Minibinder replacements against an actinomycete VOC family protein

The binder covered a patch of strands and loops, rich in aromatic side chains, on a VOC family protein from Actinomycetes. Structures and binding changes alike came from prediction, and none was measured.

Target sequence: MSLGAIVEAVIACRDVGASAAFHARAFGLDVLADDGREALLGVEGVDTGRIRLVPGADAPDPQLWDVGPRLLGMYSRDLARTTRLIDEAGGRSREIVTYPYGAASLTEAVALGADGVWWTLPQAGAGHRPSPALERDPGRLHGELHTAVIVPRDHDAALAFFTAGGGLKVLFDGEMSGPPFDRMTGMPADASLRLSFLVSADQAPARLEIMSFTGVDAADLSDRPLGLRRVVFAADDPAAMAAELERHGGERLGELLLRGPAGLEIQLTGGA

Starting binder: MVLEREDEENGIYTELRIDKTGDTYTVTITVKHGGVTFRKTETFPADDDDDDDDDIIDRAEDEYEDFLDFLSSGQFR

In silico complex, binder last:
């Protein structure tokens, strides 16, 4: 038994309406539902990559490397346009960088969005990972939510929780350092980061990433009442998966809801 | 140290290093290009049998090729 696809991320907001406006302006996301208290965002006609906005409590913005649920990710076809849209909507984009990546190169940016959620924004190249939003409408500037990233206190323990406990597969686990990568992240020049990519067995487009930094002064913000709060995973047997995650150290918060590494809430849902 | 192999072609530096400390092999793969460093480290159990060194070298070569292939794919981002 294993965790399946990431279906939804939940953001705790200072102001749900303001956050909805930010994400619509910055990323072109549609408001799929709005009951006056919560809003559901996504790409019309795409049933994955959803973002739910819920009320939260005010808190200072974190540094990128602070412990906690930290980033979401999305493809852009044109990062110059995307970073301009983010900045105009009230976010703060870091420098767009292009760096070598094996025999190829990647163009990427990181940005601080609403409610202290950081964003990792690769520019979609010819070989980009599958994106239902971009496939459905090749003219779109942005895909859909395709990444959630946590920064745990203990990288190996977080990795074990999601692999041995959650049944996710490790697609990549490595360290990165050096310019212009340090300029993109804002980390000290002598720092490095470790990044692990976790995917479901069926390799659903949205993936979980575990990120940790060496050479930084990180605060533990795993209990922050604002920003990325929860990831919703599909599971064939949600109750059995919840029990398994609890055996691997997850804190049970409800029937199908746990708290795991970095303070991330993990909600399980079944198929139809 | 069991093995250290370096290569540099077309501005891409690669290194495969295998160390044995006690009952543990440590395999480190480093790729540097344009100031960016990518590094992967894995550990494997070892026993006192010298034939294990040949086995770990074969395994490390496979890890090395897989890492380079992954970095060259589109799957990283």
């Amino acid at each position: 038994m294993s965790l399946g696809a990431i279906v939804e991320a939940v953001i705790a907001c200072r102001d749900v309406g303001a956050s909805a406006a930010f994400h619509a302006r910055a990323f072109g996301l549609d408001v799929l539902a709005d009951d006056g208290r919560e809003a559901l965002l996504g790409v019309e006609g795409v049933d994955t990559g959803r973002i739910r906005l819920v009320p939260g409590a005010d808190a200072p913005d974190p540094q990128l490397w602070d412990v906690g649920p930290r980033l979401l990710g999305m493809y852009s076809r044109d990062l110059a346009r995307t970073t301009r849209l983010i900045d105009e909507a009230g976010g703060r984009s870091r420098e767009i960088v292009t760096y070598p990546y094996g025999a190829a190169s990647l163009t990427e940016a990181v940005a601080l969005g609403a409610d202290g959620v950081w964003w990792t924004l690769p520019q979609a190249g010819a070989g980009h990972r599958p994106s239902p939003a971009l496939e459905r409408d090749p003219g779109r500037l942005h895909g859909e939510l395709h990444t959630a990233v946590i920064v745990p206190r203990d990288h190996d323990a977080a990795l074990a929780f999601f692999t041995a406990g959650g049944g996710l597969k490790v697609l990549f686990d490595g360290e990165m350092s050096g310019p212009p990568f340090d300029r993109m992240t804002g980390m000290p020049a002598d720092a490095s980061l470790r990044l692990s990519f976790l995917v479901s067995a069926d390799q659903a487009p949205a993936r979980l990433e575990i990120m940790s930094f060496t050479g930084v002064d990180a605060a533990d913000l795993s209990d922050r009442p604002l920003g990325l709060r929860r990831v919703v995973f599909a599971a064939d047997d949600p109750a059995a998966m919840a029990a398994e995650l609890e055996r691997h150290g997850g804190e049970r918060l409800g029937e199908l809801l746990l708290r795991g590494p970095a303070g991330l809430e993990i909600q399980l849902t079944g198929g139809a | 140290m069991v093995l250290e192999r370096e290569d540099e072609e077309n501005g891409i530096y690669t290194e495969l290093r295998i160390d044995k400390t006690g009952d543990t092999y440590t395999v480190t793969i480093t790729v540097k290009h344009g100031g960016v460093t990518f590094r992967k480290t894995e550990t494997f159990p070892a026993d006192d049998d010298d034939d294990d060194d040949d086995d770990i070298i074969d395994r490390a070569e496979d890890e090395y090729e897989d890492f380079l292939d992954f970095l060259s794919s589109g799957q990283f981002r």

The binder's fourth strand paired with target E175 and S177, its helix lay against target Y101 and F172, and its tail reached toward target E108, R207 and E209. Below, Y75 and all residues numbered above 77 are the target's, and the rest are the binder's. Each candidate was built on, and compared with, the best design so far.

The verdict on H33W/G34F/F76M was a large predicted loss. H33 had rested on target P100, G34 had grazed P100 and P179, and F76 had nestled among Y101, L106, F172, M176 and F197. The candidate could not be placed reliably, so added bulk and the loss of the F76 ring both remained possible causes.

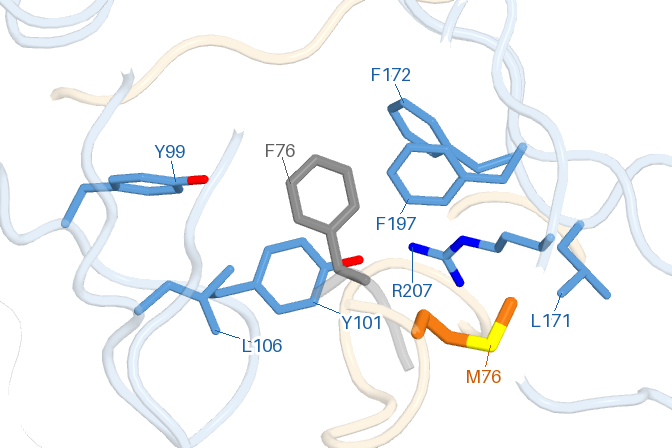
F76M near target Y101, L106, F172 and F197, with the old side chain gray, the new one orange and target residues blue. Only one of the repeated predictions is pictured each time, with dashes for its possible hydrogen bonds; the discussion ignores those that don't recur across predictions.

With L71V on the binder, predicted binding went down. L71, in the helix, had leaned on target Y101. Valine kept that contact and added a backbone hydrogen bond to it, but its shorter, β-branched side chain may have suited the helix less well.

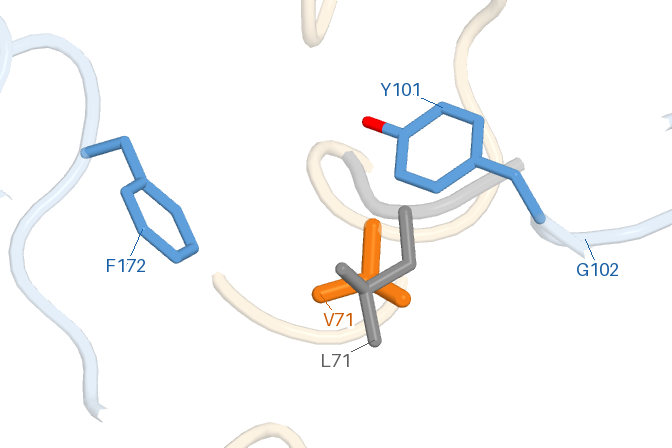
L71V with target Y101, G102 and F172.

F38L/R39N/G74Y was flagged for lower predicted affinity. On the fourth strand, F38 had touched target Y99, Y101 and M176 while R39 paired with the E175 backbone. G74, in the tail, had skimmed G127, H128 and R129. No dependable pose emerged to tell the replacements apart.

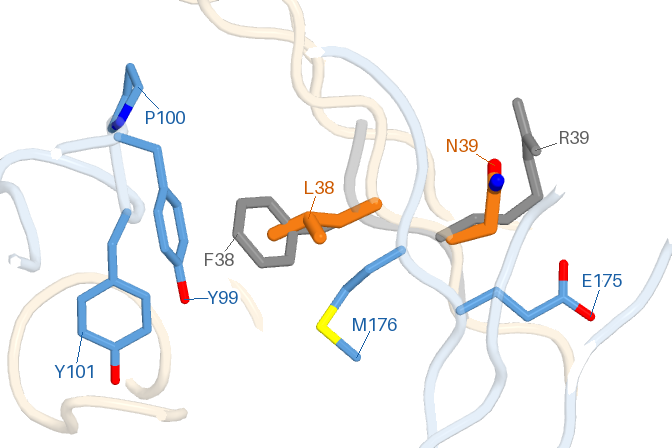
F38L/R39N laid onto the earlier pose, with target Y99, Y101, E175 and M176.

Given R39A/L71I/S73F, the candidate was expected to fall short of the best design so far. A39 kept the backbone pairing and I71 still met target Y101, but F73 found no lasting partner where serine had brushed Y101. F70 also lost target F197, and Q75 its backbone hydrogen bond to R207, suggesting a looser helix end and tail.

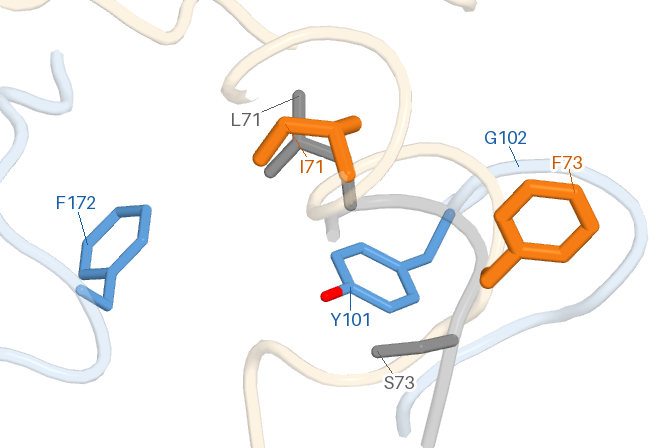
L71I/S73F with target Y101, G102 and F172.

K40Y was a probable impairment in the model. Lysine had only grazed target D173, and tyrosine made equally faint contact with L171 and D173. F38 gained F172, but the F70–F197 and Q75–R207 contacts went, so the ring seemed to add little while unsettling the fit elsewhere.

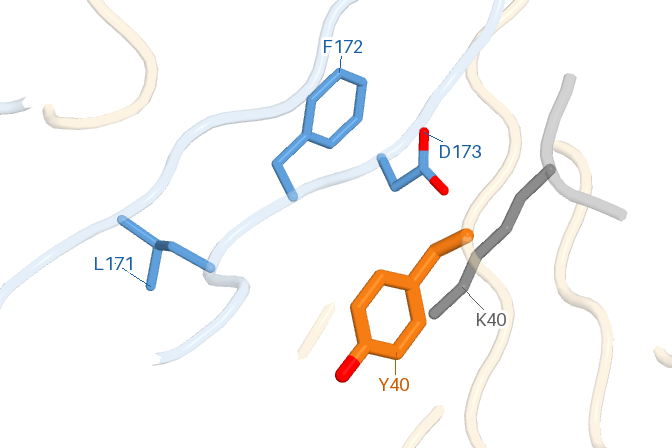
K40Y with target L171, F172 and D173.

R39Y came out as a predicted loss. Tyrosine lay against target G174 and E175 and hydrogen-bonded to R194, but the backbone pairing with E175 disappeared. F38 gained F172, while Q75 lost its bond to R207 and R77 its close fit against E108. The new contacts apparently did not repay these losses.

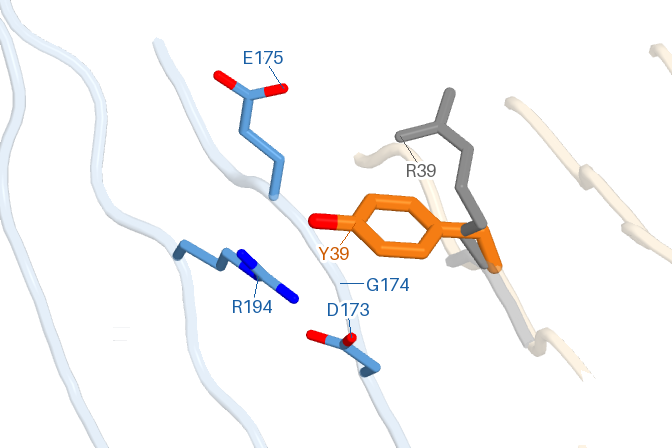
R39Y with target G174, E175 and R194, the old binder laid onto the new pose.

Predicted binding went up with T14K/K40R/F70V, which became the best design so far. Position 14 stayed clear of the target, and R40 brushed D173 as lysine had. In the helix, F70 had touched target L171, F172 and F197, whereas valine reached only F172. R77 gained a backbone hydrogen bond to R207 and lost its close fit against E108. The smaller side chain may have let the tail settle, but no replacement could be credited alone.

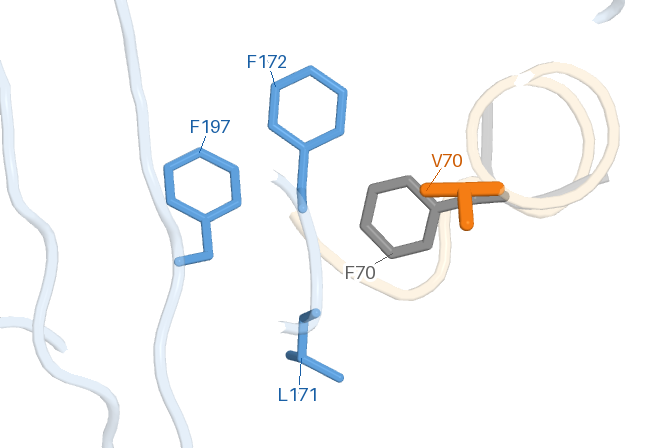
F70V with target L171, F172 and F197.

F38I was flagged for higher predicted affinity and was carried forward. Isoleucine retained target Y101 and M176 and traded Y99 for F172, which L71 now reached too. β-branched side chains suit strands, and this compact one plausibly let strand and helix close around F172 together.

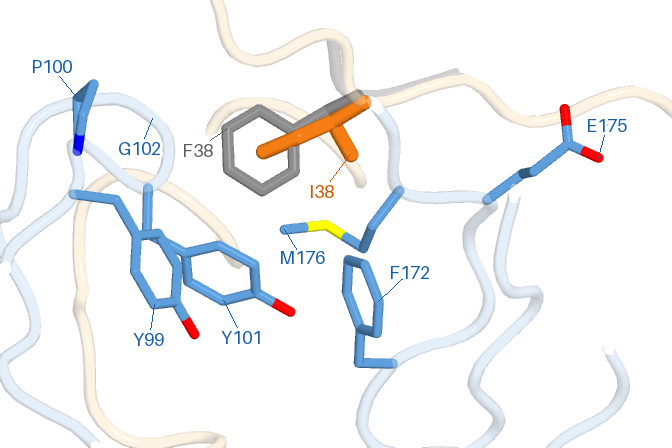
F38I with target Y99, Y101, F172 and M176.

Given G35I/R39Y/R40K, binding was expected to fall far short of the best design so far. I35 pressed on target P179, which glycine had only skimmed, and V36 gained F181. Y39 kept the pairing with E175 and added further contact there, while position 40 still grazed D173. However, T37 lost its backbone bond to S177, perhaps because bulk in the turn lifted the strand.

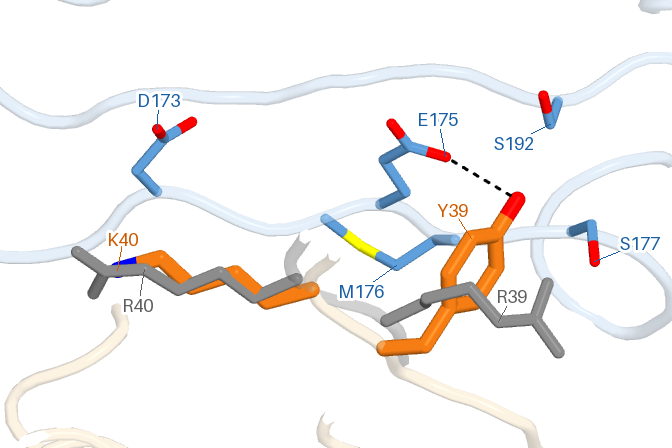
R39Y/R40K with target D173, E175, M176 and S177.

For L71N, the model pointed to a severe impairment. Leucine had been lying against target G102 and F172, and with asparagine no trustworthy pose was found. A polar amide was probably a poor match for this hydrophobic spot.

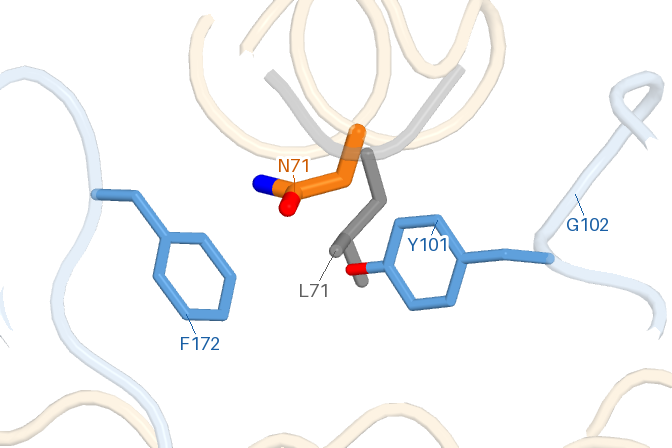
L71N with target Y101, G102 and F172.

The predicted verdict on R77M was neutral, and R77 stayed. The terminal arginine had formed salt bridges with target E108 and E209 and a hydrogen bond to T120, but sat near the like charge of R207. Methionine kept the contacts with L106 and F197 and the backbone bonds to Y75 and R207, adding one to H146. I12 also gained A103, and Q75 a bond to G127. These gains and relief from repulsion may have offset the lost salt bridges.

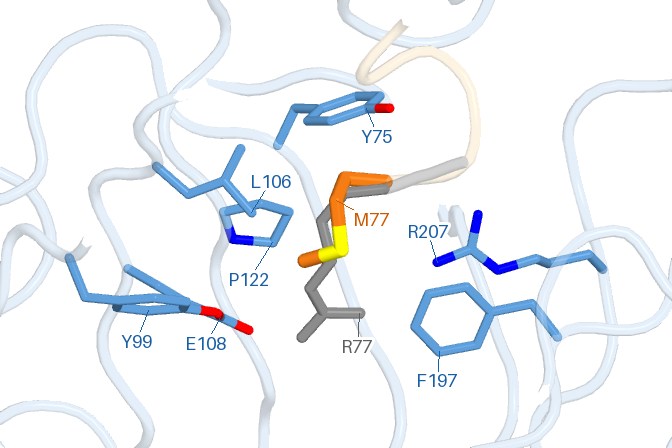
R77M with target Y75, L106, E108, F197 and R207.

With I12K/F67Y/S72R, predicted binding dropped sharply. I12 had lightly touched target G102 and A103, S72 had grazed A103, and F67 had rested on F172. The candidate put positive charges and a hydroxyl near largely nonpolar surface, but without a credible pose the cause stayed open.

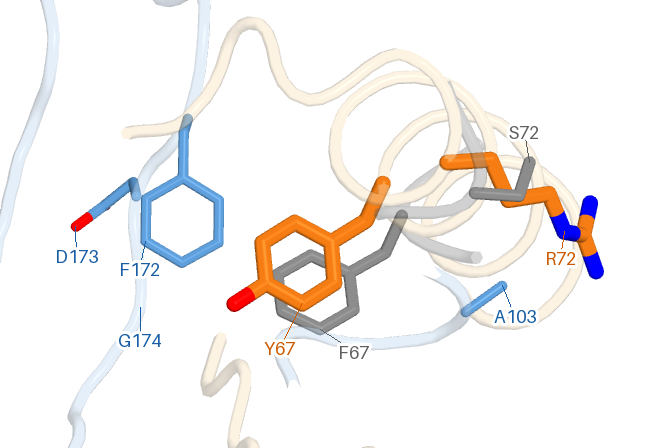
F67Y/S72R laid onto the earlier pose, with target A103, F172 and D173.

T37D drew a flag for reduced predicted affinity. The backbone bond to target S177 survived, and I12, V36 and F76 gained G102, F181 and M176 respectively. However, I38 lost F172 and R77 lost F197. Aspartate favors strands less than threonine does, which might have disturbed neighboring I38.

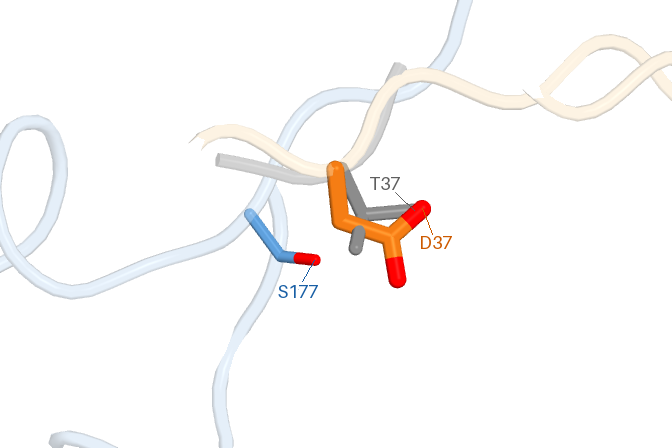
T37D with target S177.

G35F/I38L/L71V was expected to bind far more weakly than the best design so far. F35 spread over target S177, G178, P179 and F181, but L38 lost M176 and V71 traded G102 for Y101. The binder shifted, and both T37 and R39 lost their backbone pairing, which the new contacts apparently could not replace.

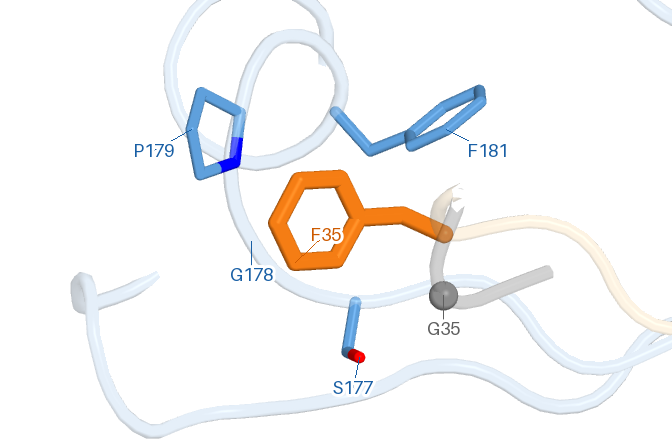
G35F with target S177, G178, P179 and F181, the old binder laid onto the new pose.

G74H was a probable improvement in the model and became the best design so far. Glycine had skimmed target A104 and G127, and histidine only brushed Y101, A126, G127 and H128. Elsewhere, L71 gained backbone hydrogen bonds to A103 and A104 and I12 met A103, although R77 lost F197. The benefit seemed indirect, perhaps from a less flexible tail seating the helix end against the target loop.

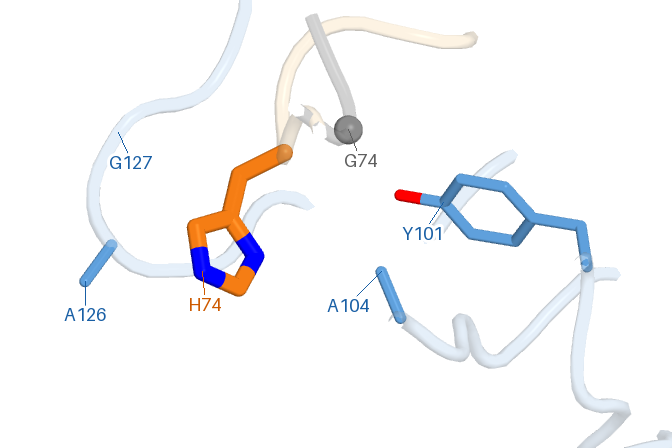
G74H with target Y101, A104, A126 and G127.

I38L was judged a large predicted loss. Of isoleucine's target partners, Y101, F172 and M176, leucine kept only M176. V36 gained F181 and H74 moved against G127, but L71 lost its bonds to A103 and A104, and Q75 its bond to G127. Since the two side chains are isomers, shape probably mattered more than hydrophobicity.

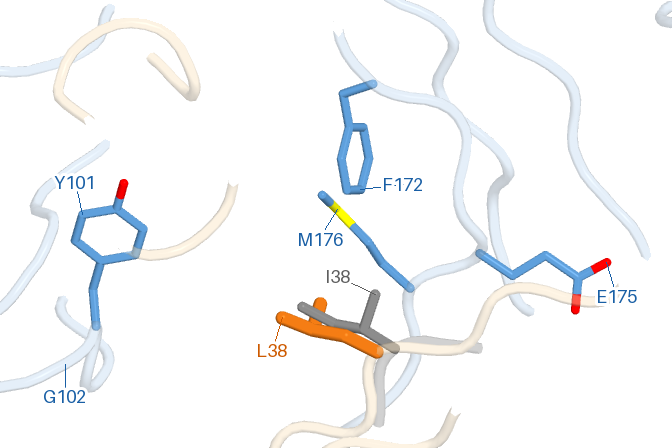
I38L with target Y101, F172 and M176.

With R39Y/R40L/L71F, predicted binding fell steeply. F71 touched target Y101 and G102 but lacked leucine's contact with F172 and bonds to A103 and A104, and L40 lost the faint touch on D173. The binder shifted: Y39 paired with D173 instead of E175, and G35 took over S177 from T37. That slip in strand register probably contributed.

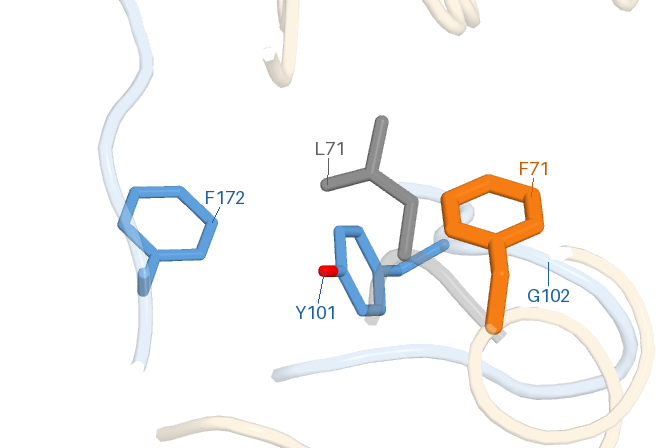
L71F with target Y101, G102 and F172.

The best design overall carried T14K/F38I/K40R/F70V/G74H. It had a confidently modelled interface and was predicted to bind far better than the start.

Final binder: MVLEREDEENGIYKELRIDKTGDTYTVTITVKHGGVTIRRTETFPADDDDDDDDDIIDRAEDEYEDFLDVLSSHQFR

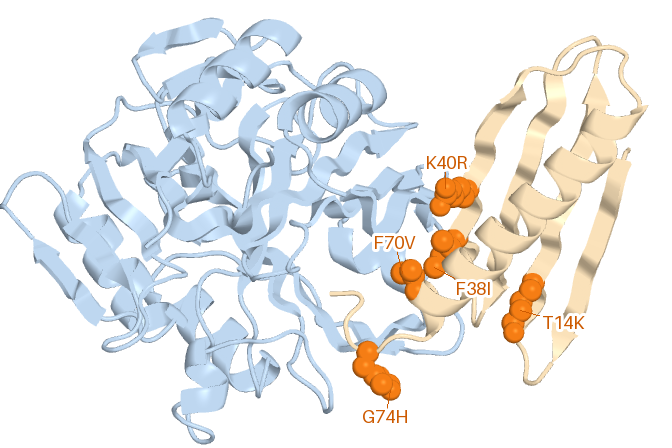
The final complex, with the target pale blue, the binder pale orange and side chains that differ from the start as orange spheres.

The predictions favored a binder that paired its T37 and R39 backbone with target S177 and E175 and gathered hydrophobic side chains around target Y101, F172 and M176. Position 38 did best with isoleucine, ahead of phenylalanine or leucine. Position 71 favored leucine, its backbone bonded to target A103 and A104. F67, V70 and F76 completed the cluster, though none was tested alone. In the tail, histidine was preferred to glycine at 74, and 77 accepted arginine or methionine, so its salt bridges appeared dispensable.

The predictions disfavored valine or asparagine at 71, aspartate at 37, and tyrosine at 39 or 40. Bulk at 34 or 35 also fared poorly, though only in combination with other replacements. Extra side-chain contacts brought no predicted gain where they came at the cost of strand pairing.